Side-chain swaps in a minibinder against a Lactococcus prophage protein

Target, a Lactococcus prophage protein or one domain of it: MSFDSYASWLDQLKTIGLSDIIFRVESEIKEDALYIEINDTQRIRSDNDYMIIGYTYQVRLYVTKSNSPFIEKVSEMLTEGLAEGKWDEKNQMYVYSGMISIAGKYET

Starting binder, 78 residues: SEKEAIKIIKELKKLLKELKDIAKNGKGAEAVDDAFDIIQEIQNIYDDNYDKLFNKKDIAYDLIDEGFDALNEVVKKN

Backbone model:
């Protein structure tokens, strides 16, 4: 799944009901949260130049329970869903990873 | 060169100031979209000029972290 704007993406993320949505900055994660980083810039070549057509973000869902309903909710928003979860000793939480694409401001 | 690194840092600081202004004063969908556009430009400048940063890579990294702190503030408020 991909989104046409960051505002609409953020609105959808907030409907999930996670305690935190955190971008990049290392923070102590103690409650169910979504941690997001810029992964890659999607570009196409137009003769002698590049056009940015979108961005991909790496997403990590941290949950206290491996049967959390947030897993499916977040998975449905991602391009290829969430990968198999892992136990994170540092934060004492289950972590599920995936990626999302957000369209750039490129037009016709 | 060190001169190029200083110029890159100056541009990152300019963008960071704009992002911090949005975090403080911005509201609604336009502020969110602008904040993400700016943080992505900050990241792209860093990535595209990494080798040119010379001995200023740690400074640039810290500026990026400040940028994401501001972005998180925009996200929290909107």
């Amino acid at each position: 799944m991909s989104f046409d704007s960051y505002a609409s993406w953020l609105d959808q993320l907030k409907t999930i009901g996670l305690s935190d949505i955190i971008f990049r900055v290392e923070s102590e994660i103690k409650e169910d949260a979504l941690y997001i980083e810029i992964n890659d810039t999607q570009r196409i070549r137009s003769d002698n130049d590049y056009m940015i057509i979108g961005y991909t973000y790496q997403v990590r869902l941290y949950v206290t329970k491996s049967n959390s309903p947030f897993i499916e909710k977040v998975s449905e928003m991602l391009t290829e869903g969430l990968a198999e979860g892992k136990w994170d000793e540092k934060n004492q939480m289950y972590v599920y990873s995936g990626m999302i694409s957000i369209a750039g401001k490129y037009e016709t | 060169s060190e001169k190029e690194a200083i110029k890159i840092i100056k541009e990152l600081k300019k963008l960071l100031k704009e992002l911090k202004d949005i975090a403080k004063n911005g509201k609604g969908a336009e502020a969110v979209d602008d904040a993400f556009d700016i943080i992505q430009e900050i990241q792209n400048i860093y990535d595209d000029n990494y080798d040119k940063l010379f001995n200023k890579k740690d400074i640039a990294y810290d500026l990026i972290d400040e940028g994401f702190d501001a972005l998180n503030e925009v996200v929290k408020k909107n």

The site combines a target helix bearing Tyr6, Ala7, Leu10 and Lys14 with strands and loops bearing Phe23, Arg24, Ile38, Tyr55 and Tyr57. The binder meets it with its second and third helices. All structures and binding effects here come from computation, and none has been measured. Each trial alters the parent, meaning the best design so far.

1. What is the expected binding outcome of p.Ala29Val + p.Asp33Leu + p.Asp37Tyr? Probably much diminished binding, so the parent stays. In the parent, binder Ala29 grazes target Ala7, Asp33 hydrogen-bonds to the backbone of target Tyr6 and Ala7, and Asp37 forms a salt bridge with target Lys105. The variant has no reliable placement. Leucine cannot make those hydrogen bonds and tyrosine lacks the charge, so either loss may contribute.

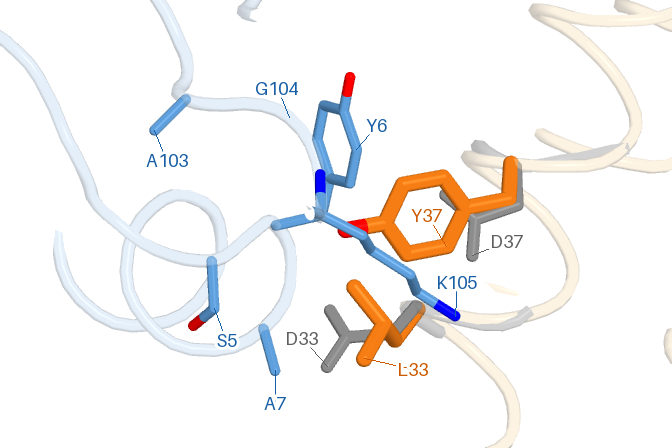
The p.Asp33Leu and p.Asp37Tyr swaps, laid onto the parent's pose near target Tyr6, Ala7 and Lys105, with old side chains gray, new ones orange and target residues blue. Only one of the repeated predictions is pictured each time, with dashes for its possible hydrogen bonds; the discussion ignores those that don't recur across predictions.

2. Would you expect p.Asp65Glu + p.Phe68Leu + p.Val75Thr to help this binder engage the target? No, it should hinder engagement severely, and it is discarded. On the parent's third helix, Asp65 pairs with target Arg24, Phe68 lies against target Phe23, Arg24 and Ile38, and Val75 against target Leu10 and Phe23. No convincing complex emerges. Glutamate keeps the charge, so the missing ring or threonine's hydroxyl on a greasy patch are likelier causes.

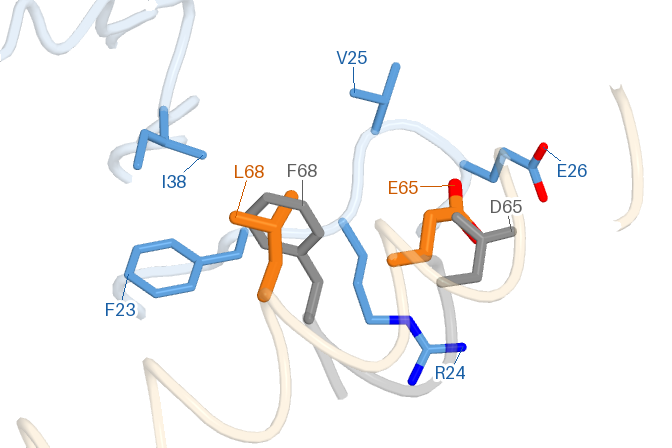
The p.Phe68Leu and p.Asp65Glu swaps beside target Phe23, Arg24 and Ile38.

3. Give a verdict on p.Ala29Asp + p.Phe68Ile: tighter, looser, or same binding? Far looser, by prediction, and the parent stands. The swaps put a charge near target Ala7 and replace the flat ring on target Phe23 and Arg24 with a branched side chain. The variant's position is too uncertain to read contacts from. A second failure without that ring suggests it matters, though neither trial isolates it.

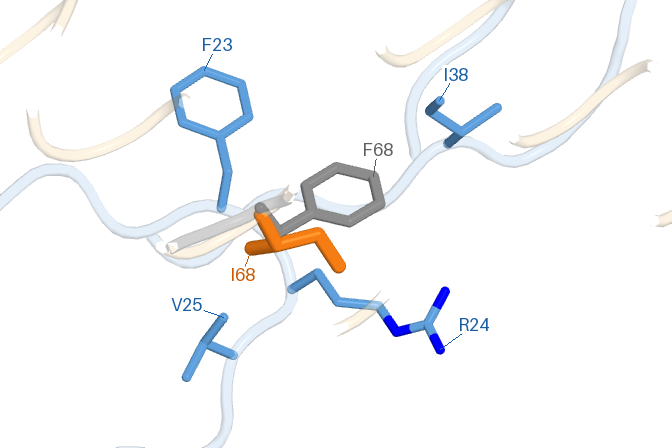
The p.Phe68Ile swap, laid onto the parent's pose by target Phe23, Arg24 and Ile38.

4. What is the expected binding outcome of p.Asp37Phe + p.Asp48Trp + p.Val75Leu? Probably diminished binding, so none is kept. Binder Phe37 gains packing on target Tyr55 but gives up the salt bridge to target Lys105. Binder Trp48 only brushes target Arg43, with which aspartate paired. Leu75 keeps valine's contacts, yet binder Val32 loses target Tyr6 and Leu10, and binder Phe36 loses target Trp9. The added bulk apparently fails to repay these losses.

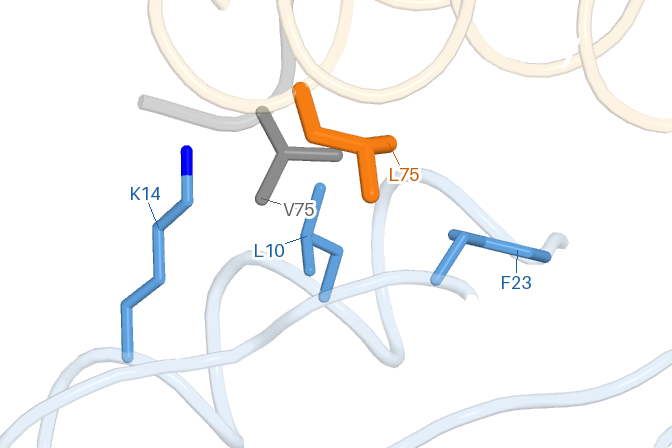
The p.Val75Leu swap among target Leu10, Lys14 and Phe23.

5. Would you expect p.Asp33Arg + p.Lys76Arg to help engagement? No, it should hinder it greatly, and both are dropped. The variant finds no dependable pose. Binder Lys76 hardly reaches target Lys14, and arginine preserves its charge, so suspicion falls on position 33. Aspartate there accepts hydrogen bonds from the backbone near the start of the target helix, a job that long, positive arginine cannot do.

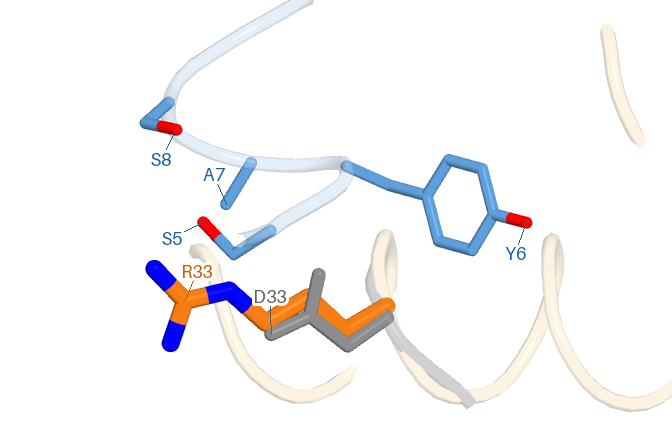
The p.Asp33Arg swap, laid onto the parent's pose next to target Ser5, Tyr6 and Ala7.

6. Give a verdict on p.Val32Ala + p.Asn72Gln: tighter, looser, or same? Much looser in the model, leaving the parent in place. Binder Val32 nestles against target Tyr6, Ala7 and Leu10, while binder Asn72 rests on target Phe23 and hydrogen-bonds to its backbone. No trustworthy complex is predicted after the swaps. Alanine may leave a gap, and glutamine's extra carbon may misplace the amide. Even conservative swaps can be costly together.

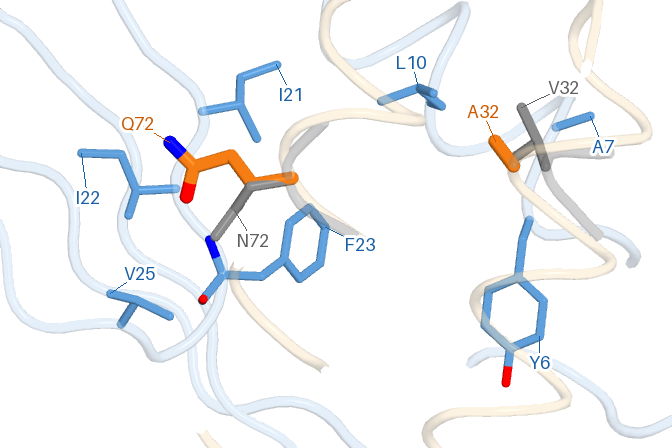
The p.Asn72Gln and p.Val32Ala swaps, laid onto the parent's pose near target Tyr6, Leu10 and Phe23.

7. What is the expected binding outcome of p.Gln40Asn + p.Asn44Val + p.Phe68Tyr? Probably improved binding, and this becomes the parent. Binder Asn40 keeps glutamine's hydrogen bonds to target Tyr6 and Tyr57 and its packing on target Tyr55. Binder Val44 trades a hydrogen bond to target Thr41 for nonpolar contact with target Ile52. Binder Tyr68 retains target Phe23 and Arg24 but leaves Ile38, and binder Phe36 loses target Trp9. The new nonpolar contact could explain the gain, but the credit belongs to the set.

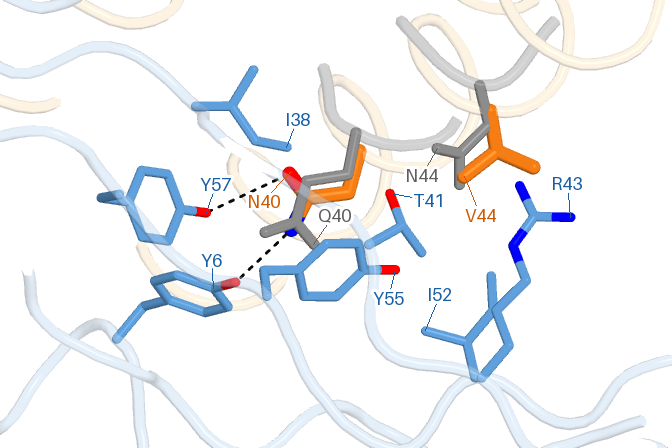
The p.Gln40Asn and p.Asn44Val swaps facing target Tyr6, Thr41, Ile52, Tyr55 and Tyr57.

8. Would you expect p.Ile59Glu to help engagement? No, predicted engagement seems unaffected, so isoleucine stays. Neither side chain at this third-helix position makes lasting contact with the target, which may be why a new charge passes unnoticed.

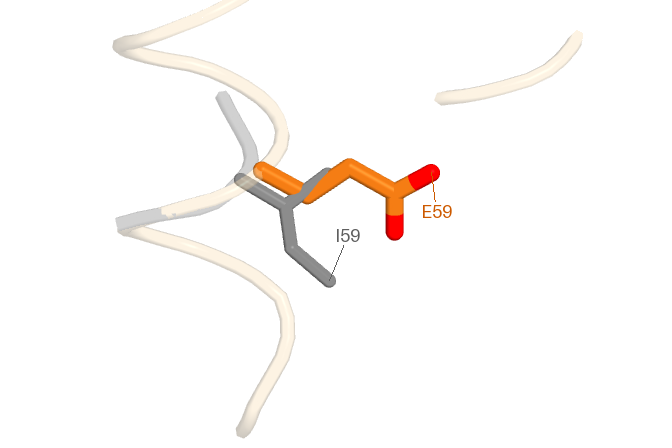
The p.Ile59Glu swap, with no target residue close enough to draw.

9. Give a verdict on p.Asn25Asp: tighter, looser, or same? About the same as modelled, and it is not adopted. Position 25, in the binder's first helix, stays clear of the target before and after. Binder Ile64 stops packing on target Arg24 at no evident cost, suggesting that contact is dispensable.

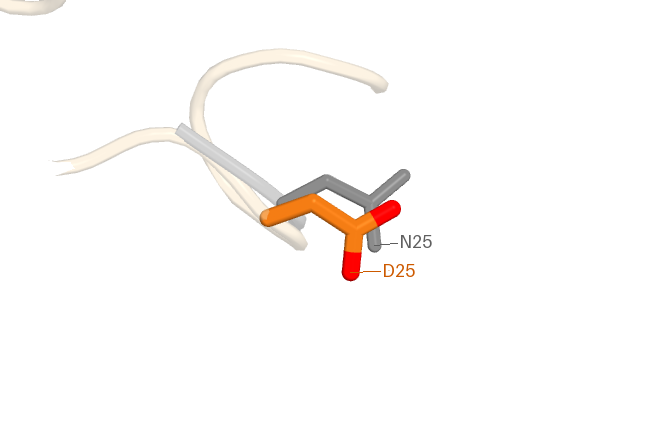
The p.Asn25Asp swap, with no target residue near enough to show.

10. What is the expected binding outcome of p.Ala29Ile + p.Asn40Tyr + p.Tyr68Trp? Probably greatly diminished binding, so the parent is retained. All three binder side chains grow: 29 beside target Ala7, 40 at target Tyr6 and Tyr57, and 68 over target Phe23 and Arg24. The variant cannot be placed with confidence. Crowding or loss of the Asn40 amide could be responsible, and an aromatic at 68 is evidently no guarantee.

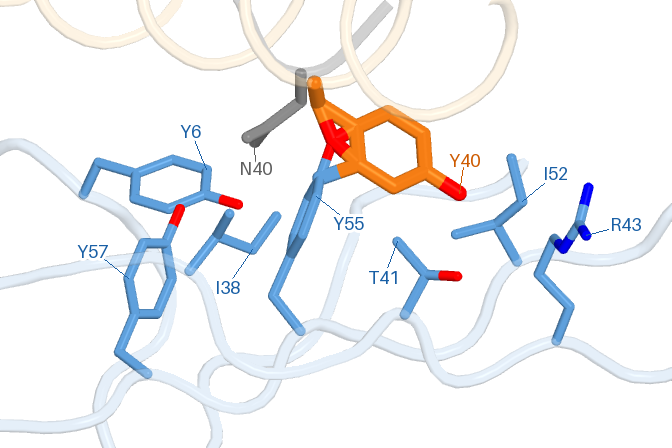
The p.Asn40Tyr swap amid target Tyr6, Ile38, Tyr55 and Tyr57.

11. Would you expect p.Lys20Glu to help engagement? No, it should make little difference, and the parent keeps lysine. This first-helix position has no steady target partner with either charge, so the reversal presumably has little to act on.

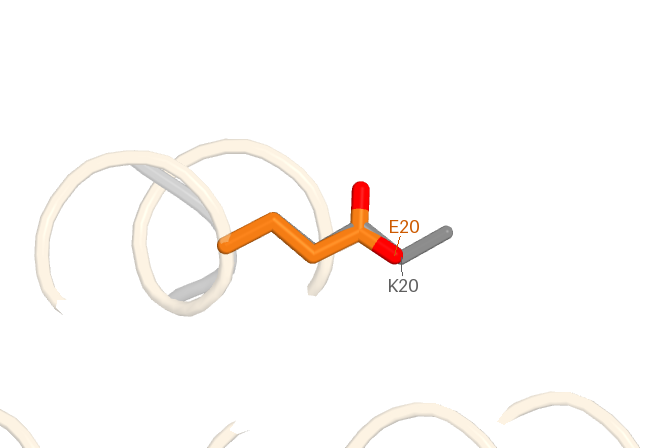
The p.Lys20Glu swap, too far from the target for any of its residues to be drawn.

12. Give a verdict on p.Ala29Asp alone: tighter, looser, or same? Much the same, by prediction, so alanine remains. Binder Asp29 packs on target Ala7, which alanine only skimmed, but comes near the like charge of target Asp11. The two effects may cancel. This tolerance points to p.Phe68Ile as the trouble in trial 3, although the parent has since changed.

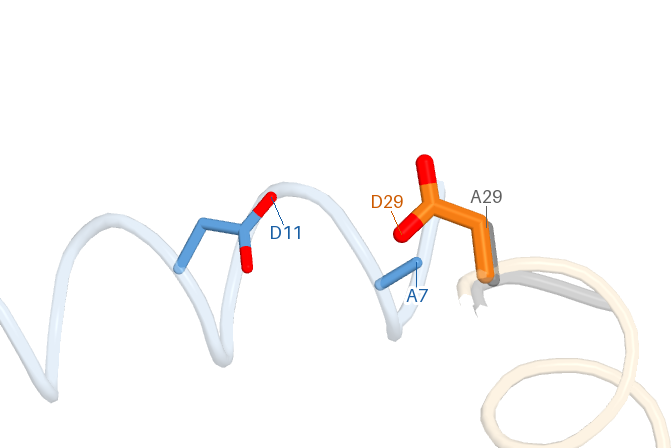
The p.Ala29Asp swap beside target Ala7 and Asp11.

13. What is the expected binding outcome of p.Asn40Asp + p.Tyr68Ala? Probably sharply diminished binding, and the pair is rejected. No credible pose results. Aspartate matches asparagine's size but would set a charge among target Tyr6, Tyr55 and Tyr57, while alanine removes the ring covering target Phe23 and Arg24. Either could account for the loss.

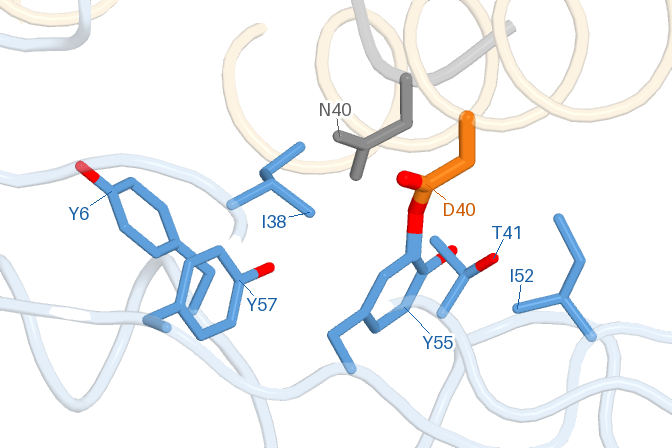
The p.Asn40Asp swap near target Tyr6, Tyr55 and Tyr57.

14. Would you expect p.Asn40Met + p.Tyr61Lys to help engagement? No, it should hinder it, and the parent holds. Binder Met40 packs on target Ile38, Tyr55 and Tyr57 but forfeits the hydrogen bonds to target Tyr6 and Tyr57. Binder Lys61 scarcely meets target Arg24, where tyrosine packed, and shares its positive charge. Nonpolar contact at 40 seems not to cover the combined losses.

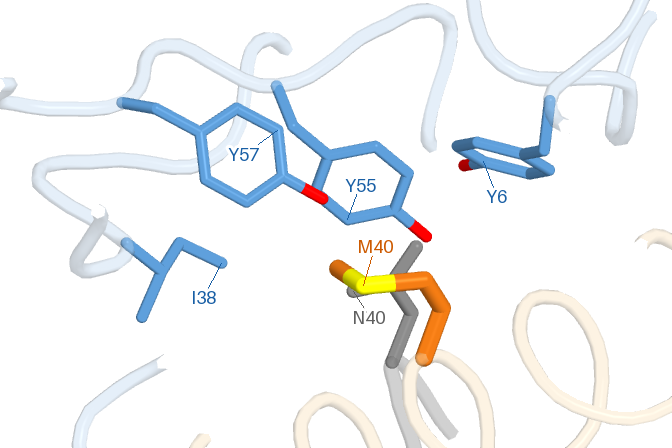
The p.Asn40Met swap against target Tyr6, Ile38, Tyr55 and Tyr57.

15. Give a verdict on p.Phe36Arg: tighter, looser, or same? Predicted to be far looser, so phenylalanine stays. On the binder's second helix, Phe36 packs on target Tyr6 and Phe23. Arginine hydrogen-bonds to that tyrosine and packs on it and target Tyr57, but abandons Phe23. Binder Val32 also loses target Leu10, and binder Asn40 loses its bond to target Tyr6 while picking up target Ile38. This single swap suggests that a charge suits the aromatic patch poorly and unsettles its neighbours.

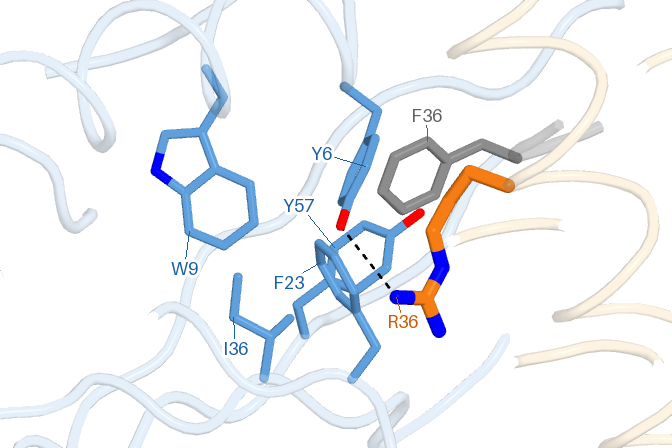
The p.Phe36Arg swap among target Tyr6, Trp9, Phe23 and Tyr57.

16. What is the expected binding outcome of p.Glu41Met + p.Asp65Met? Probably improved binding, and both pass into the new parent. Binder Met41 lightly touches target Tyr106, whereas glutamate had no steady partner. Binder Met65 replaces the salt bridge to target Arg24 with packing, and binder Ile64 loses contact with that arginine. Methionine can lie along arginine's carbon chain, which may serve as well as an exposed charge pair, but neither swap is tried alone.

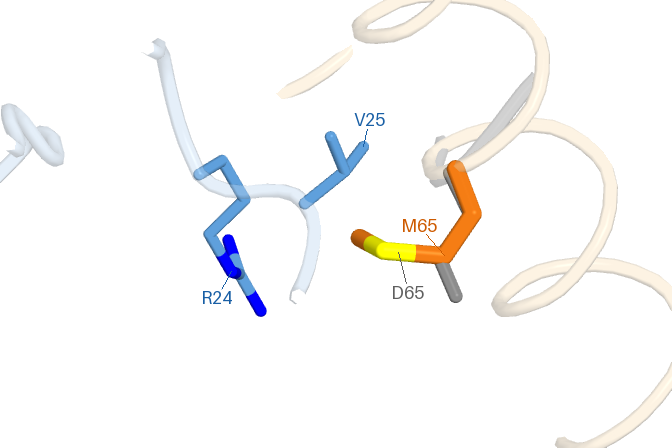
The p.Asp65Met swap next to target Arg24 and Val25.

17. Would you expect p.Glu4Met to help engagement? Yes, it should help, and it is carried forward. Neither glutamate nor methionine at this first-helix position holds any contact with the target, so the contacts do not explain the gain.

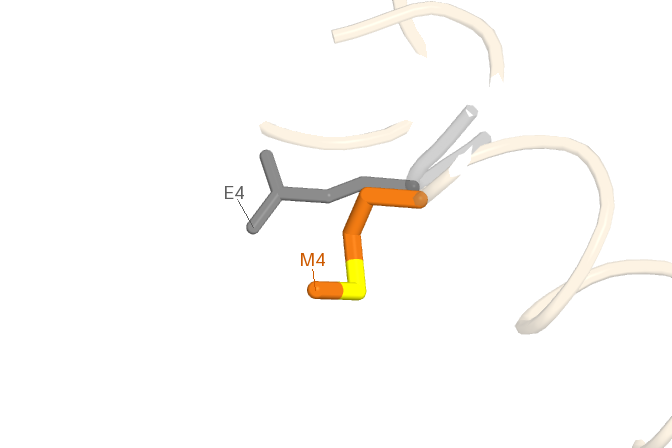
The p.Glu4Met swap, with no target residue within drawing distance.

The best design overall comes from trial 17 and carries p.Glu4Met + p.Gln40Asn + p.Glu41Met + p.Asn44Val + p.Asp65Met + p.Phe68Tyr. It is predicted to bind far better than the starting binder, with a confidently modelled interface.

Its sequence: SEKMAIKIIKELKKLLKELKDIAKNGKGAEAVDDAFDIINMIQVIYDDNYDKLFNKKDIAYDLIMEGYDALNEVVKKN

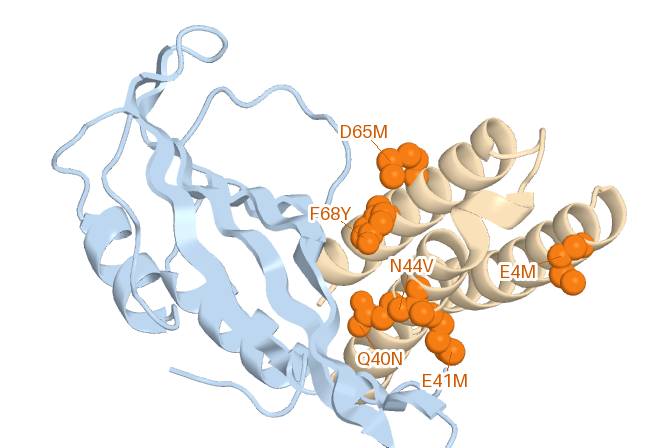
The whole final complex, with the target pale blue, the binder pale orange and side chains that differ from the start as orange spheres.

The predictions favor a nonpolar centre, with binder Val32, Phe36, Leu71 and Val75 covering target Tyr6, Ala7, Leu10 and Phe23, and phenylalanine or tyrosine at 68 over target Phe23 and Arg24. Around it they favor well-placed polar groups: binder Asp33 and Asn72 for the target backbone, a neutral amide at 40 for target Tyr6 and Tyr57, and Asp48 for target Arg43. At the edges they favor binder Val44 on target Ile52 and Tyr106, and binder Met65 on target Arg24. Most of these preferences are inferred from contacts and grouped swaps.

The clearest thing to avoid is arginine in place of binder Phe36. Designs also fare worse in the predictions when their swaps include losing Asp33, removing the amide at 40, or putting an aliphatic side chain or tryptophan at 68. Adding negative charge at binder positions 20, 25, 29 or 59 brings no predicted benefit.